# Designing a minibinder against a molybdenum cofactor guanylyltransferase

The target is a probable molybdenum cofactor guanylyltransferase from Acidobacteriota, or possibly one domain of it. The site is a long, proline-rich loop together with the neighboring strands and a little of one helix.

Target sequence: MSCAGFVLVGGRSSRMGRNKARLPYRGATLLEHIASQVRQAAGSIWLVGPPEDYRDLPYPIIPDLYPDSGPAAGIHAALAAGLAEWNLVAACDMPGLTGAFLAQLLAQARRAAGRGLVPVGPDGRLQPLCAVYHRACLPDFERALAEGRTKLIRLAAELNLPRWPVAEGSWFENLNRPVEWELIAAR

Starting binder, 64 residues: MASHGEIAFFVLELKRKGLSEEEIKRRAKEKFGLPEEEARFYVRHPGMFEEDYEYWKEYRKRLR

The binder's Ser3, His4 and Gly5 hydrogen-bond to the backbone of the target loop, between Arg55 and Ile61. Binder helix 3 lies against the target's Trp46, Pro60 and Ile62, while helix 4 reaches its Arg55 and Pro63.

All structures and binding outcomes here are computer predictions, not measurements. Each mutant is built on, and compared with, the baseline, meaning the best design so far.

## The start of helix 1 and the face of helix 4

The first mutant combines H4E and D52G, and predicted binding is greatly reduced. In the baseline, the binder's His4 packs against the target's Arg55 and Ile61 and hydrogen-bonds to the loop backbone, while the binder's Asp52 forms a salt bridge with Arg55. The mutant has no reliable bound structure. Losing either the ring or the salt bridge could be responsible.

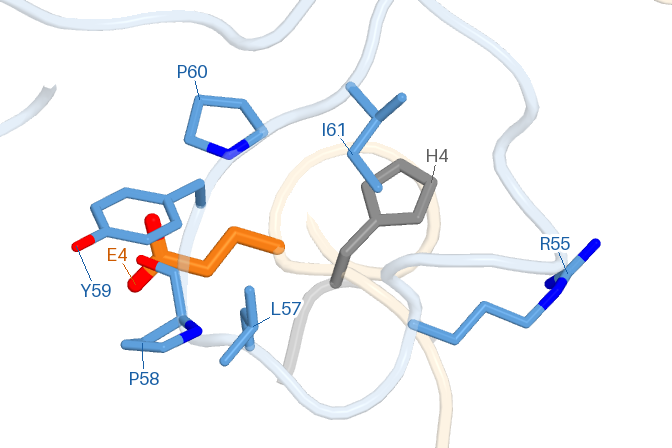
H4E beside target Arg55, Leu57 and Ile61, with the old side chain gray, the new one orange and target residues blue. Each close-up shows one of several predicted models, with close polar atoms joined by dashes; a bond that most other predictions lack is treated as absent in the text.

With M48L and W56Y, predicted binding is improved. The binder's Leu48 rests on the target's Pro63, as methionine did, and its less flexible side chain may suit that nonpolar ring. Binder Trp56 only grazed target Arg55, and Tyr56 makes no lasting contact. The contacts do not reveal which mutation helps, and both enter the baseline.

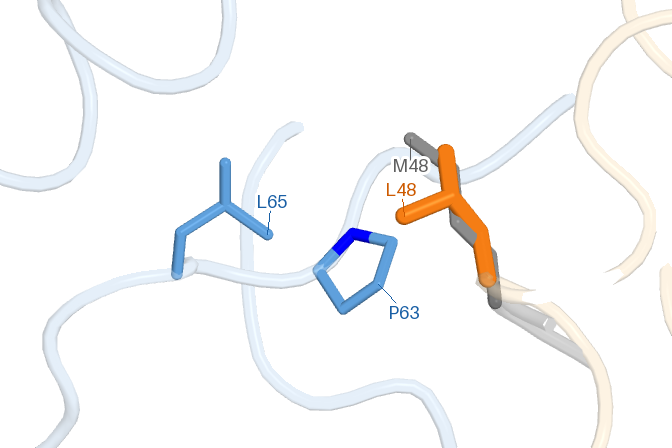
M48L beside target Pro63 and Leu65.

H4N on its own leaves predicted binding sharply reduced, with no dependable placement on the target. Asparagine can mimic some of histidine's hydrogen bonding, but it lacks the ring that lay against the target's Arg55 and Ile61. This single mutation suggests that binder position 4 needs shape as well as polarity.

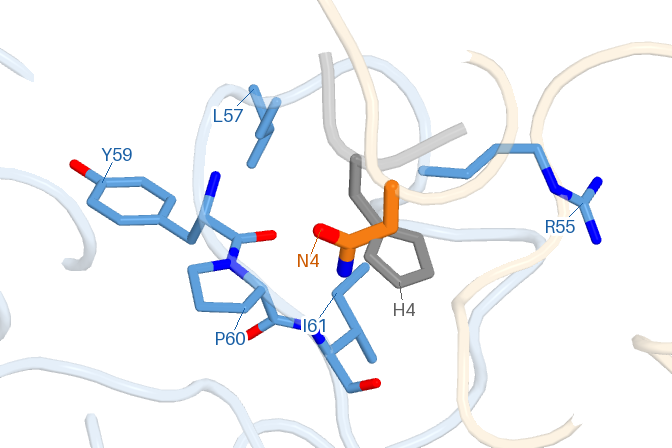
H4N laid onto the earlier design's pose, near target Arg55, Leu57 and Ile61.

Pairing S3K with H4M also gives greatly reduced predicted binding. The binder's Ser3 had hydrogen-bonded to the backbone of target Arg55 and packed on target Asp56. Lysine lacks its short hydroxyl group, and methionine lacks histidine's hydrogen-bonding nitrogens. The complex becomes uncertain, and the two effects cannot be separated.

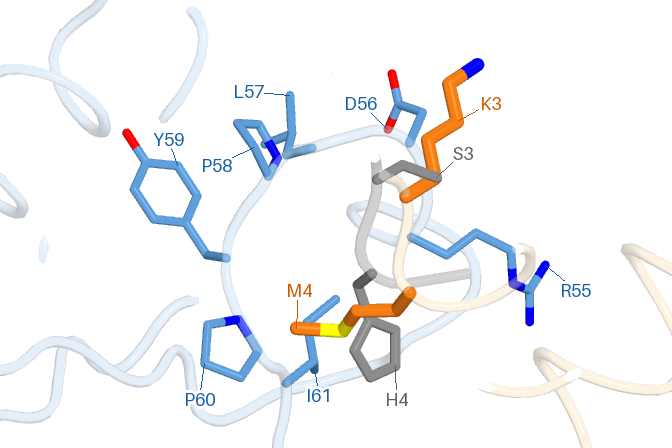
S3K and H4M laid onto the earlier design's pose, along the target loop from Arg55 to Ile61.

The next mutant carries L48Q and D52Q, and its predicted binding is much reduced. One glutamine puts a polar amide where leucine covered the target's Pro63, and the other removes the charge that paired with the target's Arg55. Either could explain why no convincing complex emerges.

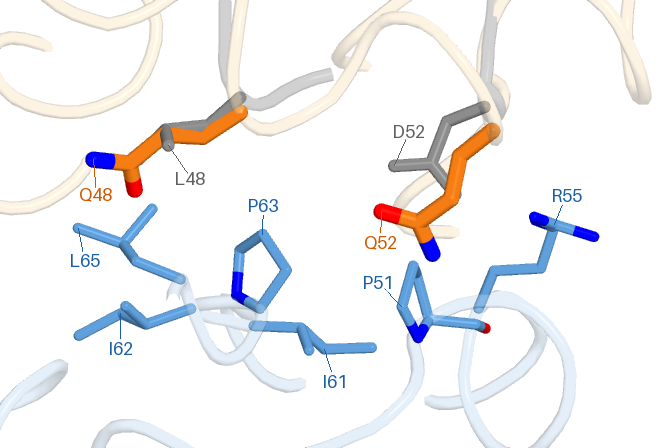
L48Q and D52Q laid onto the earlier design's pose, near target Arg55 and Pro63.

S3T leaves predicted binding essentially unchanged. Threonine keeps a hydroxyl, the hydrogen bond to the backbone of target Arg55 and the packing on target Asp56. It also touches target Leu57, but that added contact brings no clear benefit, so the baseline keeps serine.

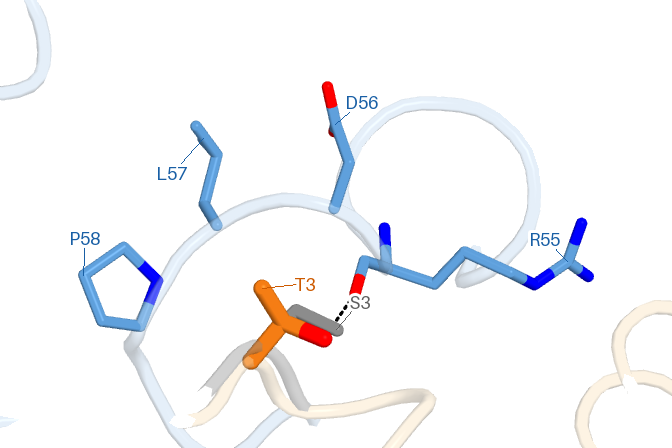
S3T beside target Arg55, Asp56 and Leu57.

## Helices 3 and 4 and the N-terminus

When H4Y is combined with F41V, predicted binding is strongly reduced and the binder's placement is uncertain. Tyrosine is aromatic, but longer than histidine and with different hydrogen-bonding geometry. The binder's Phe41 had covered the target's Trp46, Ile61 and Ile62, a nonpolar patch that valine is probably too small to span. Both mutations are plausible causes.

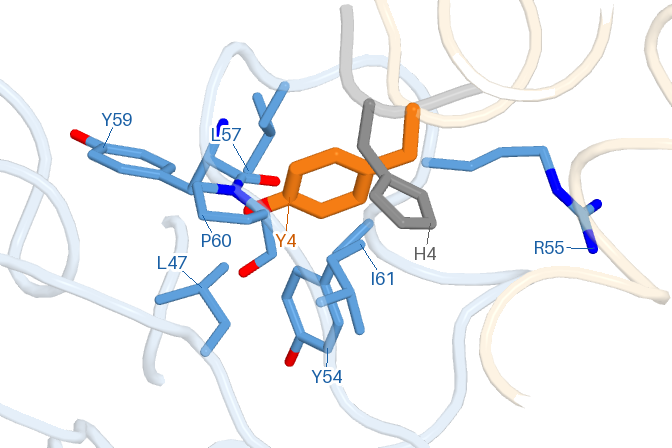
H4Y laid onto the earlier design's pose, near target Arg55, Leu57 and Ile61.

Predicted binding is reduced for S3K with L48I. The binder's Lys3 still touches target Asp56 but loses serine's hydrogen bond to the Arg55 backbone. Binder Ile48 stays on target Pro63. New packing of binder His4 on target Pro60, and of binder Asp52 on target Arg55, does not compensate. The cost may lie in the lost bond or in isoleucine, which is less favorable in helices than leucine.

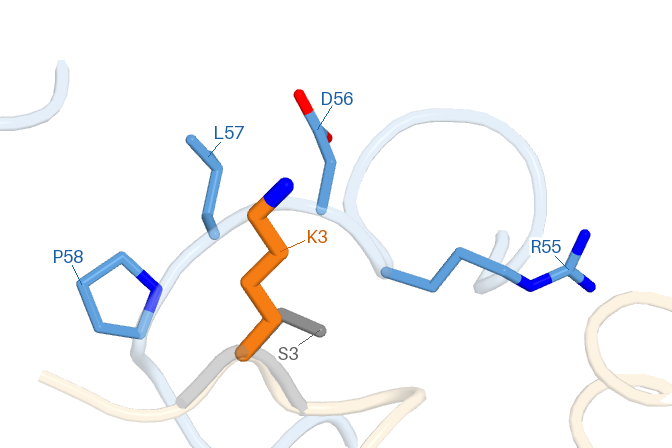
S3K beside target Arg55 and Asp56.

E51S comes next, and predicted binding is improved. Glutamate and serine at this binder position both only brush the target's Pro51 and Arg55, so direct contacts explain little. In the starting structure, however, binder Glu51 lay near the target's Glu52, and a neutral residue may relieve repulsion between the two acids. Ser51 joins the baseline.

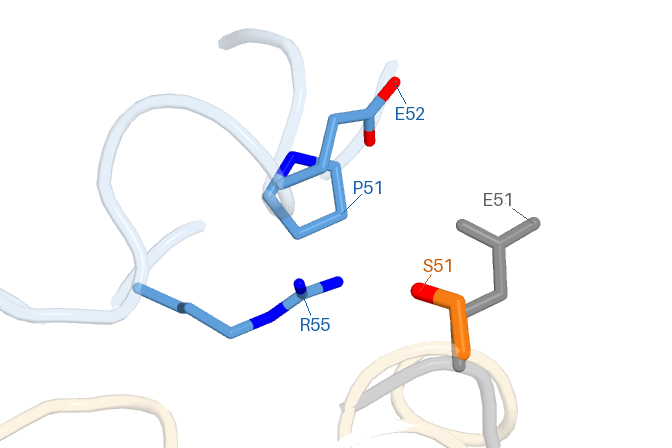
E51S near target Pro51, Glu52 and Arg55.

For F41Y together with D52A, predicted binding is greatly reduced, and no trustworthy complex is found. In this baseline the binder's Phe41 sits among the target's Trp46, Pro60, Ile61, Ile62 and Leu83, where a tyrosine hydroxyl might lack a partner. Alanine also removes the salt bridge to target Arg55, so this mutant cannot show whether tyrosine alone is tolerated.

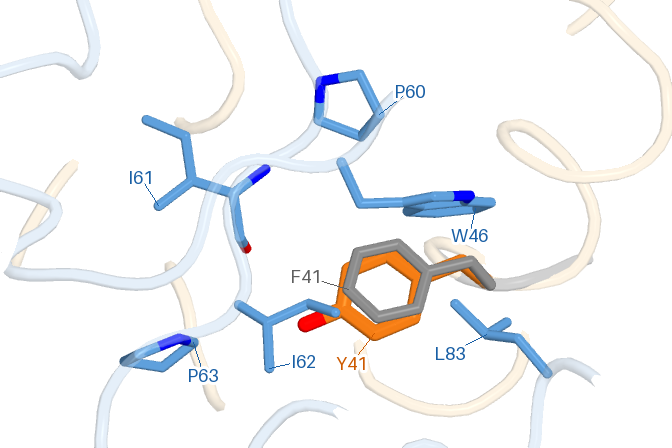
F41Y laid onto the earlier design's pose, among target Trp46, Pro60, Ile62 and Leu83.

After M1F, predicted binding is about unchanged. The binder's Met1 lay on the target's Pro58, whereas phenylalanine forms no persistent contact. That terminal packing therefore seems to contribute little. The baseline retains methionine.

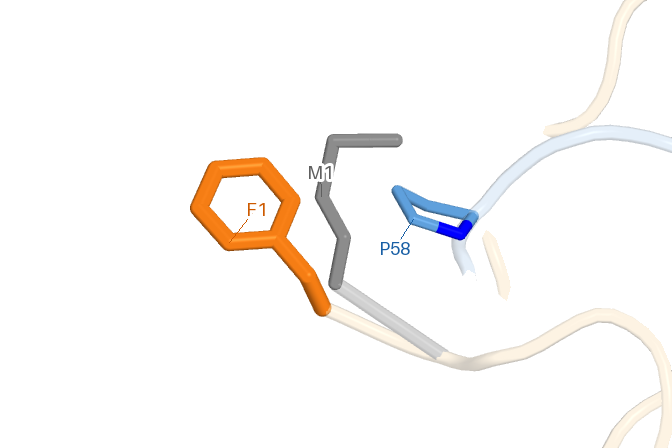
M1F near target Pro58.

S3A with H4M yields severely reduced predicted binding and no well-defined complex. Neither new side chain can hydrogen-bond to the backbone of the target loop as serine and histidine could. H4M has now accompanied both a long and a short residue at binder position 3 with the same result, which points toward the loss of histidine without isolating it.

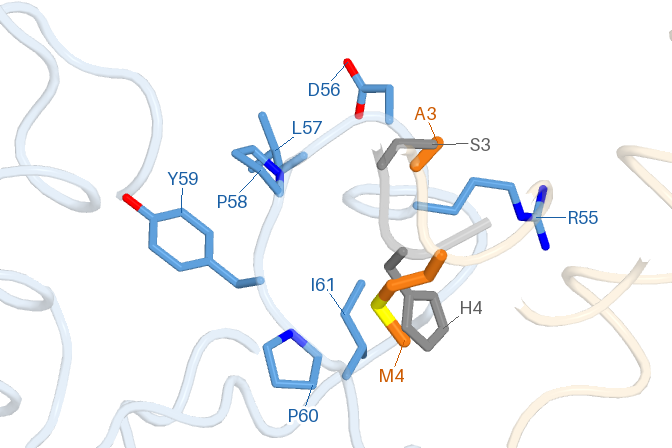
S3A and H4M laid onto the earlier design's pose, along the target loop from Arg55 to Ile61.

## Around the target's Trp46 and Arg55

With G5A and E37R, predicted binding is improved. Binder Glu37 made only glancing contact with the target's Trp46. Arg37 packs on the target's Trp46 and Leu83, and hydrogen-bonds to its Ser44 and to the backbone of its Cys3 and Leu83. Arginine suits such a spot, with a long stem for packing and a tip rich in hydrogen-bond donors.

The binder's Ala5 keeps glycine's backbone hydrogen bond to target Arg55, adds packing there and may steady helix 1. The gain comes even though binder Ser3 loses its hydrogen bond and binder Phe41 leaves target Pro60. Either mutation may contribute, and both are carried forward.

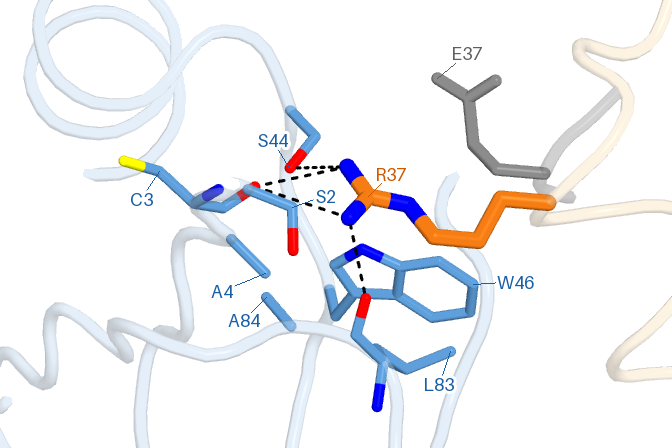
E37R beside target Cys3, Ser44, Trp46 and Leu83.

R37M plus D52E gives reduced predicted binding. The binder's Met37 preserves the packing on target Trp46 and Leu83 but loses arginine's hydrogen bonds. Binder Glu52 keeps the salt bridge and packs on target Pro51 and Arg55, while binder His4 and Phe41 gain contact with target Pro60. The missing hydrogen bonds are the likelier cause, though the longer acid may also play a part.

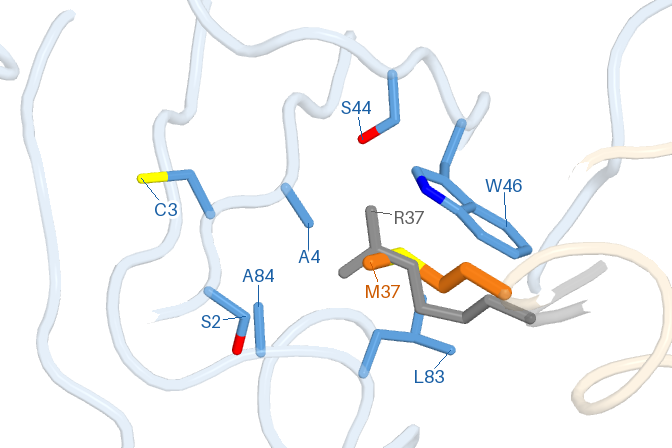
R37M beside target Cys3, Ser44, Trp46 and Leu83.

Predicted binding is heavily reduced by F41M with Y42L. The binder's Phe41 had packed on target Trp46 and Ile62, and its Tyr42 on target Pro60. Both replacements are hydrophobic, yet the binder finds no reliable position. Flat aromatic faces may matter here, at one position or both.

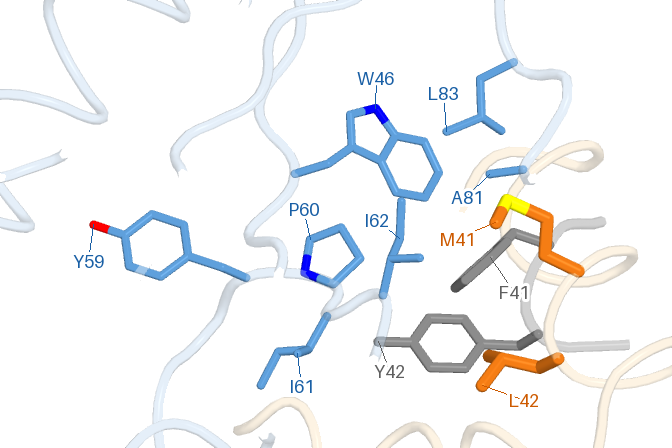
F41M and Y42L laid onto the earlier design's pose, near target Trp46, Pro60 and Ile62.

The single mutation E38Q leaves predicted binding greatly reduced and the complex uncertain. The binder's Glu38 packed on the target's Trp46 and Pro60 without a salt bridge, and glutamine is almost the same size. The contacts do not explain this result. The charge might act within the binder, perhaps with nearby Arg37.

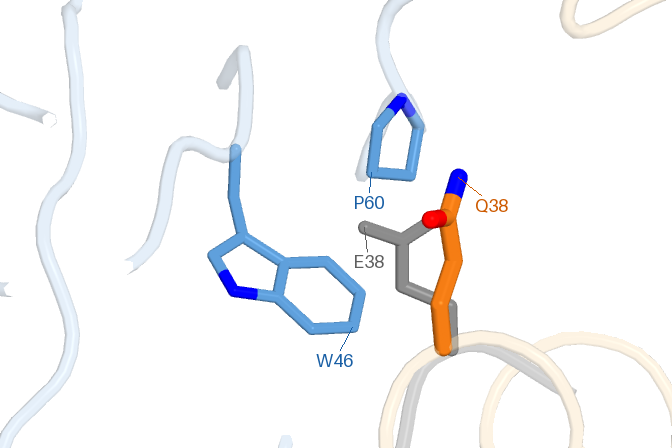
E38Q laid onto the earlier design's pose, beside target Trp46 and Pro60.

For F41K and F49E together, predicted binding is again much reduced, with no credible bound arrangement. Lysine brings a charge to the target's nonpolar Trp46 and Ile62. The binder's Phe49 hardly reached target Ile61, so glutamate there might instead disturb the binder's own packing. Their separate effects are unknown.

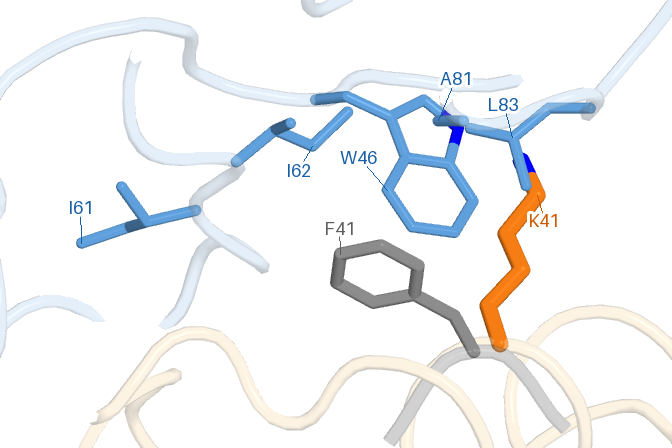
F41K laid onto the earlier design's pose, near target Trp46, Ile61 and Ile62.

With S3E, predicted binding is sharply reduced and the binder has no settled position. In this baseline, the binder's Ser3 simply packs on the target's Asp56. Glutamate would place a longer, negatively charged side chain beside that acid, so repulsion or crowding is a reasonable inference.

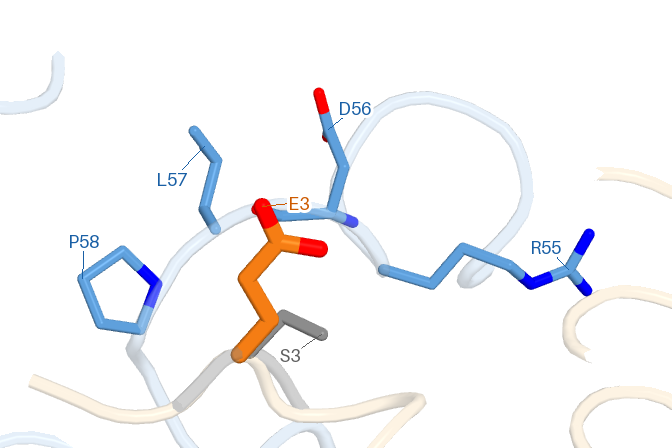
S3E laid onto the earlier design's pose, beside target Arg55 and Asp56.

## The complex and its interface positions

The best design carries G5A, E37R, M48L, E51S and W56Y. Its predicted binding is greatly improved over the start, and its interface is modelled with confidence. In this structure the binder's Ser51 also hydrogen-bonds to the target's Arg55.

Final sequence: MASHAEIAFFVLELKRKGLSEEEIKRRAKEKFGLPEREARFYVRHPGLFESDYEYYKEYRKRLR

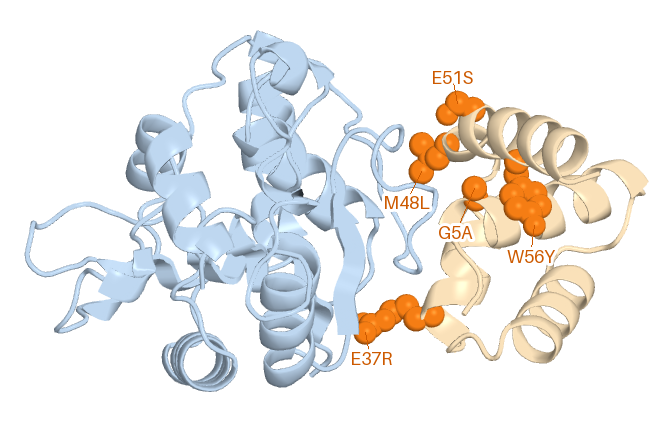
The whole final complex, with the target pale blue, the binder pale orange and side chains that differ from the start as orange spheres.

Along the target loop, the predictions favor histidine at binder position 4, where it combines ring packing with backbone hydrogen bonds. They favor serine or threonine at position 3, and alanine fits at 5. Around the target's Arg55, they favor an acid at binder position 52 and neutral serine at 51, with binder Tyr55 packing alongside.

On the target's nonpolar surface, the favored binder residues are Phe41 against Trp46 and Ile62, Tyr42 against Pro60, and Leu48 against Pro63. At the edge of that surface, binder Arg37 supplies both packing and hydrogen bonds, and binder Glu38 is preferred to its amide. The evidence for binder positions 5, 37, 41, 42, 48 and 52 comes only from paired mutations and is less certain.

The predictions argue against replacing the binder's His4, neutralizing its Glu38 or placing an acid near the target's Asp56 or Glu52. More tentatively, they disfavor giving up the salt bridge to the target's Arg55, or trading the binder's aromatic cover of the nonpolar patch for small, flexible or charged side chains.